Biochemist: The starting design is an antibody Fv against the flagellar export chaperone FliS from Bacillota, with each chain numbered sequentially.

Target: MNDPYKNYKDNSINTMTRGEQLILLLDKAVQRLTIVSLMMEDGNFTEAIINLNKTRDIFNYLMACLDKKFEFATDLLQLYSFINAEIVKAAGKKDKTAIDNLIPIVIELRDTWKEAEKLARINK

Starting design: VH: EVQLQESGPSLVKPSQTLSLTCSVTGDTSKLARWNWIRKFPGNKLEYMGYIFFEDNTKYNPSLKSRISITRDTSKNQYYLQLNSVTTEDTATYYCARSLFMGAMDYWGQGTTLTVSS VL: DVLMTQTPLSLPVSLGDQASISCRSSQSLVDSNGVNYLEWYLQKPGQSPKLLIYKASNRASGVPDRFSGSGSGTDFTLKISRVEAEDLGVYYCFQLRHSPSTFGAGTKLELK

A model of the two together, with the target as the first chain:
Amino acid sequence: MNDPYKNYKDNSINTMTRGEQLILLLDKAVQRLTIVSLMMEDGNFTEAIINLNKTRDIFNYLMACLDKKFEFATDLLQLYSFINAEIVKAAGKKDKTAIDNLIPIVIELRDTWKEAEKLARINK
Amino acid sequence: EVQLQESGPSLVKPSQTLSLTCSVTGDTSKLARWNWIRKFPGNKLEYMGYIFFEDNTKYNPSLKSRISITRDTSKNQYYLQLNSVTTEDTATYYCARSLFMGAMDYWGQGTTLTVSS
Amino acid sequence: DVLMTQTPLSLPVSLGDQASISCRSSQSLVDSNGVNYLEWYLQKPGQSPKLLIYKASNRASGVPDRFSGSGSGTDFTLKISRVEAEDLGVYYCFQLRHSPSTFGAGTKLELK
């Protein structure tokens, strides 16, 4: 399995909470999808597809690491699977609009974890 | 500002189907759950179920054979259907939003439904 | 179903009093990550329920700091440090750890 953390310095990731690690991956996913949208606008589909594959690696990792006992695990699994399926379709159709529609979904998911991590720090 | 409003009939006869609409304005969320709750005479609350992203639903098992929650995303409307009602279904019905992994932060005003022959 | 037992069912107070409401669940509400799936709602007369506390101890947006939630597992407490007239109504605890999600019977906070 591709490790989406391998592009980060290992020591800083190893000291992060699980919530901080999730936020980092989701930030990276937002960044990659945003760059893909620009690459597609410019007609650079070769680089867009490379970045889409790296984005899929993030969500594959999140699905593989999902705690199935988590109250929202079923909803998260459905959401991650949807995002990956949309990425595959957008890559095949070179569909910038499909990518642009995914960006706010991934942003809202990231912001959900940001709020949860903020509350955990306040309560510790 | 997010606003929810329930609408539908105030009176239904036993054995009929209750149908209610939750109309939503001001919501920008992509990942909310849209919940239905009812309050019986005597102030007891019951959680009925929700609809989530891509029409995933989850229902209270006590209602599973009778309940259906659906939506029309083009109208920002969410629908509760409850089949084969009895006088025990007399209640005030609420719809409520919860953000993903969050609590029910916005509620409708409620609509009272009486089941009477 | 998880039974949520609230005590007391009626709580007469004077304005400025401290108030304390207990909620006990028949099953643990904590998950493997230490999160307690317990919420508190207030329904004022003639209004819809309003979220006060989520995940046992976190105040919702706009909720005054005189409200505090505590507890873990099966025993939870809502405290109001100085009751104001706007705090009167029925308080419900709610669990969403176990299907079906269930409410407590409510605690009516009322003036003596």

How does it sit?

Structural biologist: The structures are modeled, not measured, so every effect on binding is a prediction. Residues I give without a chain are the target's. Heavy-chain L31 and F53 cover a helical patch of L79, F82, I105 and L109, while heavy-chain F100 and M101 lie against the loop residues F70 and F72 and nearby L76, T112 and W113. Heavy-chain R33 forms a salt bridge with D75. The light chain reaches R18, E71, L119 and N123.

Biochemist: What does heavy-chain F53W/F100G do?

Structural biologist: It is predicted to be neutral, so the start remains the running best. Tryptophan keeps L79 and F82 but misses I105, and glycine gives up the ring's packing on F72, D75, L76 and L109. The pose shifts, and new hydrogen bonds from heavy-chain S29 to E108 and T112 may compensate.

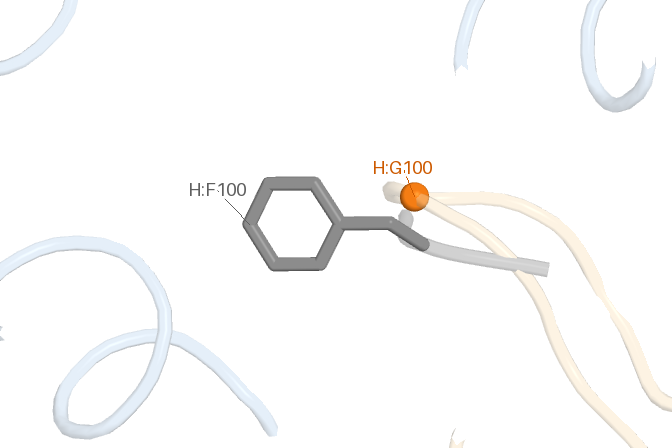
Heavy-chain F100G, with the old binder overlaid on the new pose and no target residue near enough to draw; close-ups show old side chains gray, new ones orange and target residues blue. In every panel, a dashed line is a polar contact in that particular model; the text counts only contacts that most of the models share.

Biochemist: And heavy-chain L31G/light-chain Y37D?

Structural biologist: Predicted binding is far weaker, and no reliable pose emerges. The leucine rests on L79, E108 and L109, the tyrosine on E71. Glycine probably leaves a hollow, and aspartate could repel E71, but the two effects cannot be separated.

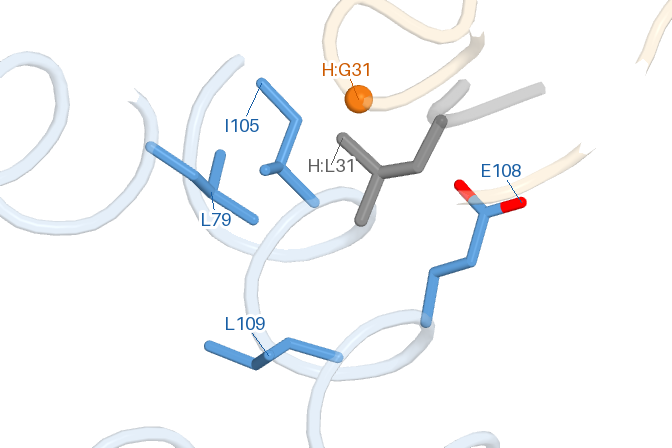
Heavy-chain L31G beside target L79, I105, E108 and L109.

Biochemist: What about heavy-chain E54Q/light-chain S101F?

Structural biologist: This mutant outperforms in silico and becomes the running best. Glutamine keeps the F82 contact and adds a hydrogen bond to Q78. Phenylalanine settles on E71 and F72, where serine made no lasting contact, and the pose adjusts. Shedding a negative charge near an acidic surface and covering an aromatic ring could both help.

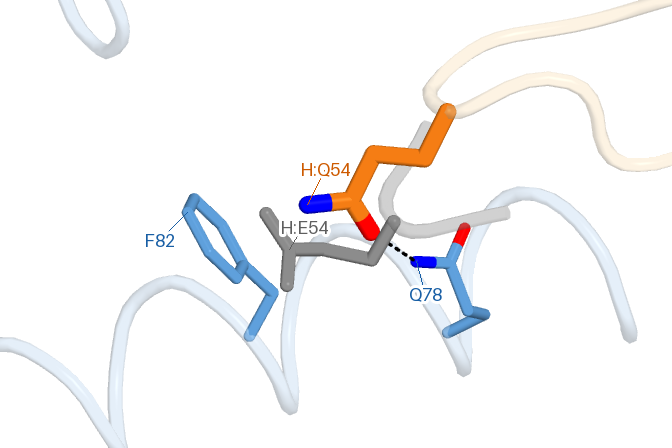
Heavy-chain E54Q with target Q78 and F82.

Biochemist: From there, how does heavy-chain L31W/Y50N/light-chain R97K fare?

Structural biologist: It is expected to reduce affinity. Tryptophan, though larger, loses the leucine's contact with L109. Asparagine keeps F72 but drops the tyrosine's packing and hydrogen bond with D75. Lysine only grazes F70, whereas arginine pairs with D67 and bonds to the K69 backbone. Any of these losses could contribute.

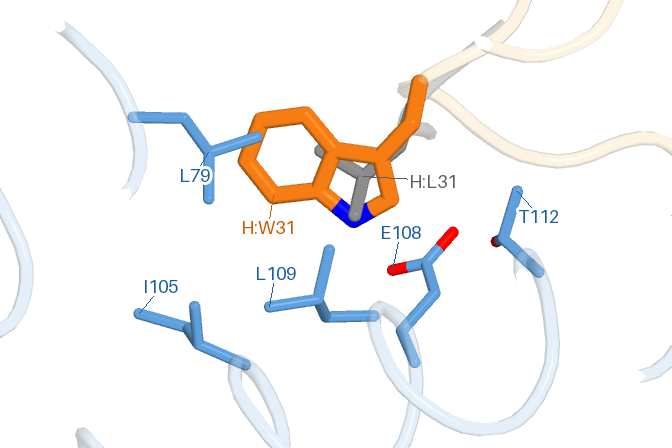
Heavy-chain L31W among target L79, I105, E108, L109 and T112.

Biochemist: Take heavy-chain F52N/light-chain L96E.

Structural biologist: That is predicted to be strongly deleterious, with no dependable pose. The phenylalanine lies against D75 and the leucine against F72. Both give way to polar groups, and the glutamate may be unwelcome near E71 and D75.

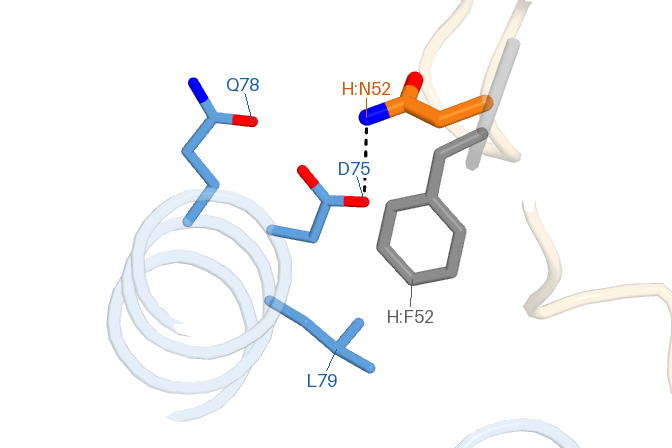
Heavy-chain F52N near target D75, Q78 and L79.

Biochemist: And heavy-chain F52L/light-chain A60L?

Structural biologist: The pair underperforms in silico. The heavy-chain leucine still meets D75, but the pose moves and heavy-chain R33 loses its salt bridge there. The light-chain leucine finds no steady partner, where alanine brushed I122. Perhaps the flat ring supports the arrangement around D75 better than a branched side chain does.

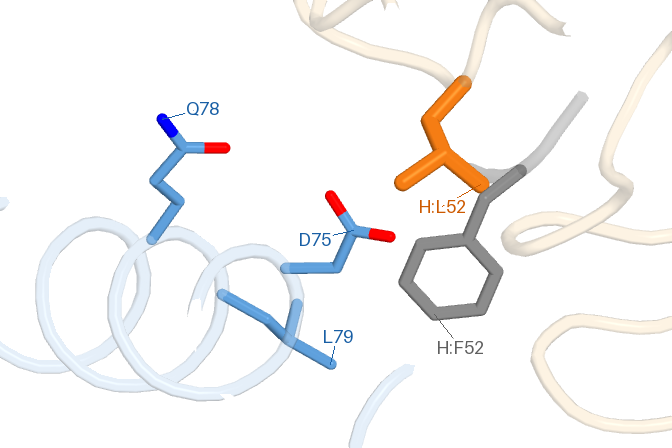
Heavy-chain F52L alongside target D75, Q78 and L79.

Biochemist: What happens with heavy-chain L31V/F52I?

Structural biologist: Predicted binding is weaker than for the running best. Valine keeps L79 and E108 but no longer reaches L109 or T112. Isoleucine retains D75, though in the shifted pose heavy-chain F100 leaves W113. Hydrophobicity alone seems insufficient, with shape also mattering at one or both positions.

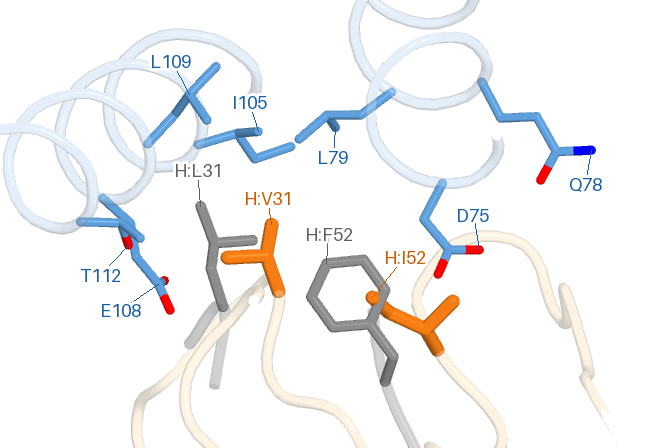
Heavy-chain L31V/F52I with target D75, Q78, L79, I105, E108, L109 and T112.

Biochemist: How about heavy-chain R33I/light-chain N33W?

Structural biologist: Expected affinity is about the same, so neither swap is kept. Isoleucine still touches F72 but forfeits the D75 salt bridge and a hydrogen bond to the F72 backbone. Tryptophan lands on R18 and G19, where asparagine had no steady contact, and heavy-chain K58 pairs with E71 as the pose shifts. Gains and losses may cancel.

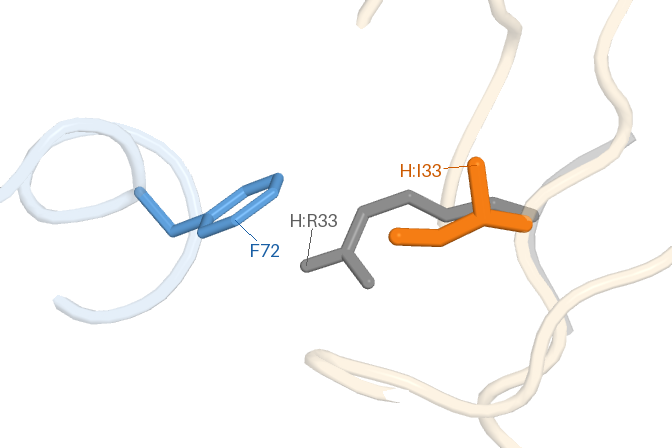
Heavy-chain R33I by target F72, with the old binder overlaid on the new pose.

Biochemist: What of heavy-chain S29Y/Y106L/light-chain N33D?

Structural biologist: Together they are predicted to be deleterious. The new tyrosine covers D111, T112 and E115, where serine only skimmed the surface, and heavy-chain position 106 has no steady contact either way. Aspartate pairs with K69 but sits near the like-charged D67. The pose moves and heavy-chain Y50 loses its packing on F72 and D75, so the new contacts may come at the expense of existing ones.

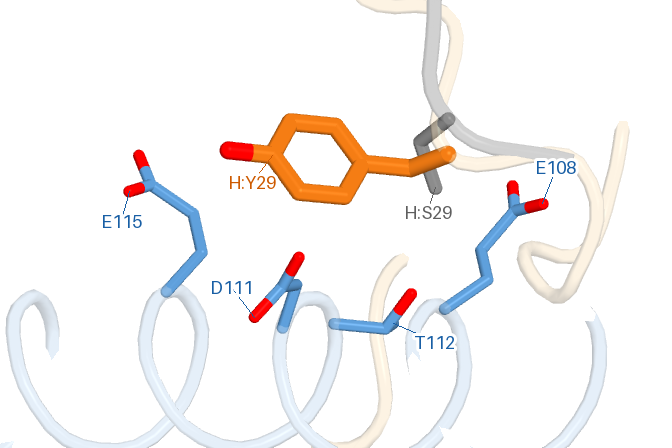
Heavy-chain S29Y with target E108, D111, T112 and E115.

Biochemist: And heavy-chain F53M/K58L?

Structural biologist: This mutant is expected to reduce affinity. Methionine keeps the ring's partners, L79 and F82, but leucine cannot replace the lysine's salt bridge to D75, and the pose shifts. The lost charge is a plausible cause, although methionine may also fit less snugly.

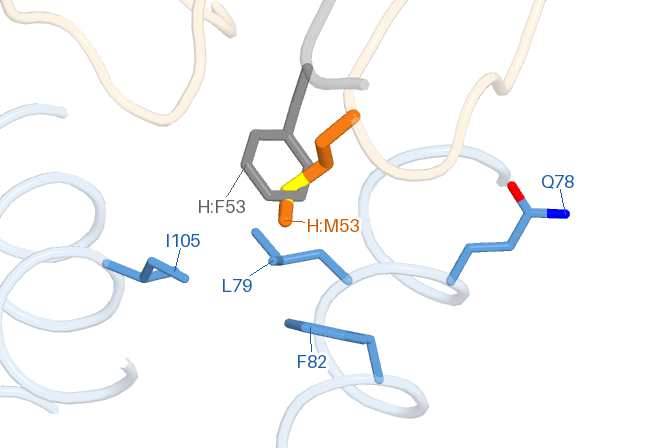
Heavy-chain F53M against target Q78, L79, F82 and I105.

Biochemist: What does light-chain Y54T/S99G change?

Structural biologist: The prediction is neutral, and the running best stands. Threonine loses the framework tyrosine's contact with L119, while glycine, like serine, just brushes E71. Heavy-chain M101 also slips off W113. The contacts do not explain why these losses cost so little.

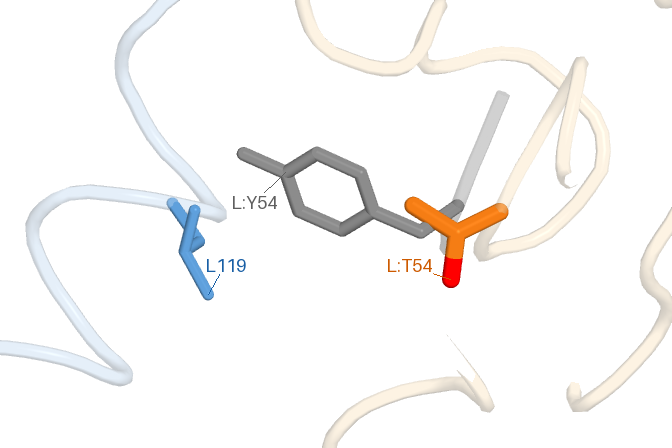
Light-chain Y54T near target L119.

Biochemist: And heavy-chain Y50Q/light-chain L96I?

Structural biologist: In silico it performs about level with the running best and is not carried forward. Glutamine abandons the tyrosine's contacts with F72 and D75, and isoleucine only skims F72, where leucine packed. In the altered pose, heavy-chain K30 gains P104 and I105, and heavy-chain F53 regains I105, which may make up the difference.

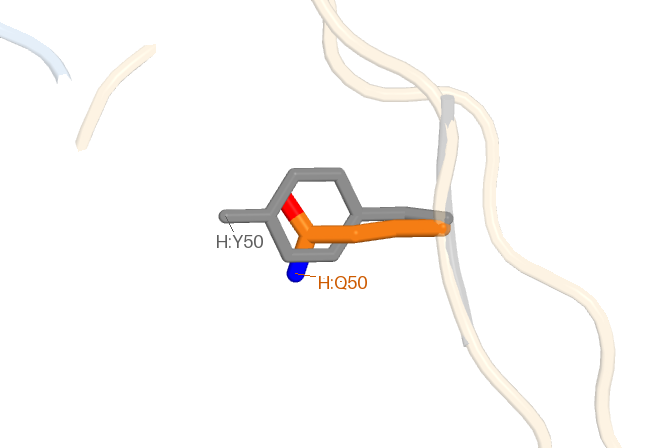
Heavy-chain Y50Q, with the old binder overlaid on the new pose and no target residue near enough to draw.

Biochemist: How does heavy-chain L31Q/F53V/light-chain D31R do?

Structural biologist: It underperforms badly in silico and yields no trustworthy pose. Arginine would remove a like-charge pairing with D67. However, the leucine on L79 and L109 turns polar and the ring on L79 and F82 shrinks, which I suspect undermines the hold on that hydrophobic patch.

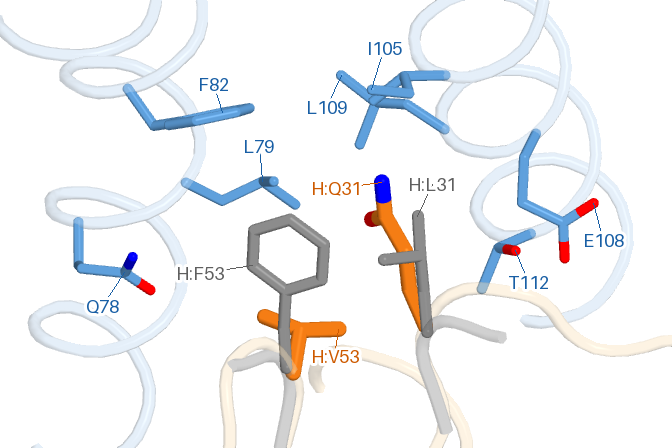
Heavy-chain L31Q/F53V overlaid on the earlier pose, with target Q78, L79, F82, I105, E108, L109 and T112.

Biochemist: What about heavy-chain M101F/light-chain L96S?

Structural biologist: It is expected to enhance affinity, making it the new running best. Phenylalanine keeps methionine's F70 and W113 and adds F72 and T112. Serine gives up the leucine's packing on F72, perhaps making room for the ring. As the pose shifts, heavy-chain R33 loses its D75 salt bridge and heavy-chain K58 gains one with E71. Neither swap can take sole credit.

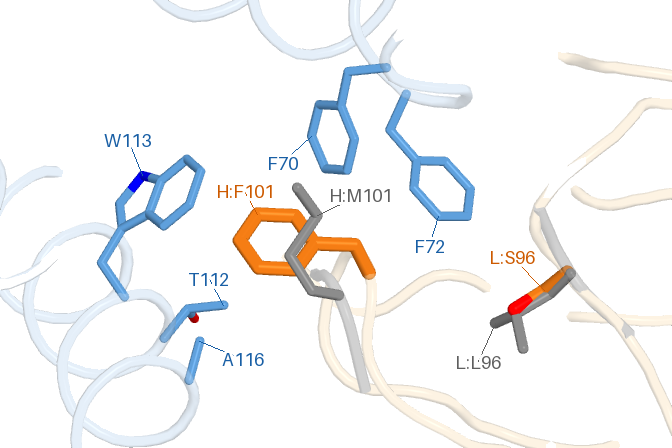
Heavy-chain M101F/light-chain L96S, the old binder overlaid on the new pose, with target F70, F72, T112, W113 and A116.

Biochemist: And on that background, heavy-chain F101M/light-chain N33S/V35L?

Structural biologist: Predicted binding is stronger, and this becomes the running best. Leucine reaches A116, L119 and A120, a nonpolar helix face where valine had no steady contact. Serine lightly touches F70 and A120, unlike asparagine. The restored methionine holds F72, T112 and W113 but not F70, and heavy-chain R33 now pairs with both E71 and D75. The leucine is a tempting explanation, though it is never tested alone.

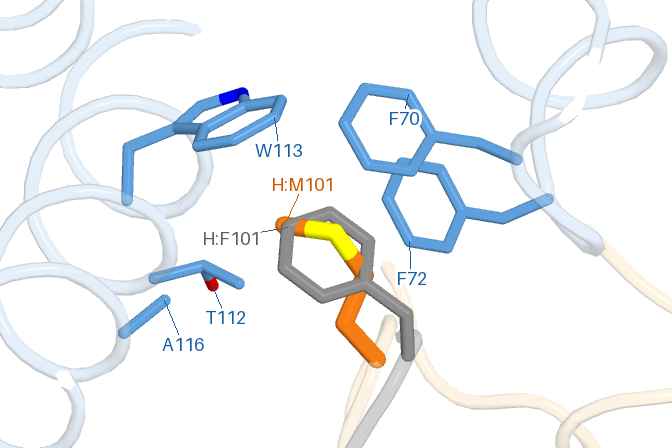
Heavy-chain F101M amid target F70, F72, T112, W113 and A116.

Biochemist: Which design is best overall?

Structural biologist: That one. It far outperforms the start in silico, with a confidently modeled interface, and carries heavy-chain E54Q and light-chain N33S/V35L/L96S/S101F.

Final design: VH: EVQLQESGPSLVKPSQTLSLTCSVTGDTSKLARWNWIRKFPGNKLEYMGYIFFQDNTKYNPSLKSRISITRDTSKNQYYLQLNSVTTEDTATYYCARSLFMGAMDYWGQGTTLTVSS VL: DVLMTQTPLSLPVSLGDQASISCRSSQSLVDSSGLNYLEWYLQKPGQSPKLLIYKASNRASGVPDRFSGSGSGTDFTLKISRVEAEDLGVYYCFQSRHSPFTFGAGTKLELK

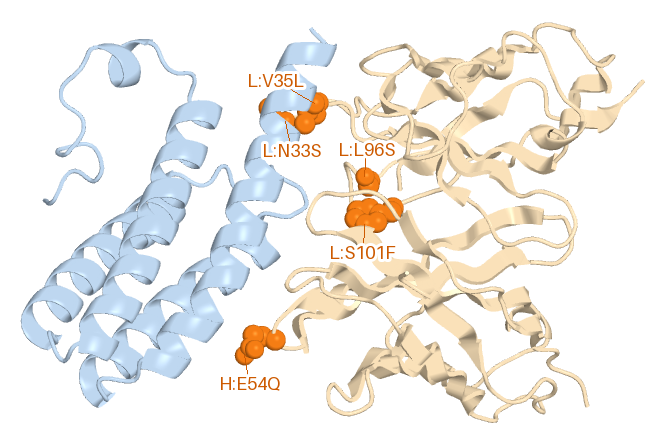
The whole final complex, with the target pale blue, the binder pale orange and side chains that differ from the start as orange spheres.

Biochemist: So what does this target want from a binder?

Structural biologist: The predictions favor well-fitted hydrophobic side chains on its nonpolar patches. Around L79, F82, I105 and L109, that means leucine at heavy-chain 31 and an aromatic at heavy-chain 53. Around F72, T112 and W113, methionine or phenylalanine serves at heavy-chain 101. The favored designs also put phenylalanine at light-chain 101 against E71, and the best has leucine at light-chain 35 against A116, L119 and A120.

Near acidic E71 and D75, they favor phenylalanine at heavy-chain 52, positive charges at heavy-chain 33 and 58, and neutral glutamine at heavy-chain 54, with arginine at light-chain 97 bonding to the neighboring loop. Heavy-chain 33, 50 and 100 and light-chain 54 appear negotiable, since each changes in a mutant predicted to be neutral.

The swaps come in groups, so single-position lessons remain inferences. Still, the predictions argue against replacing heavy-chain L31 or F52, especially with glycine or polar residues, and against adding acidic side chains beside the target's D67 to D75 stretch.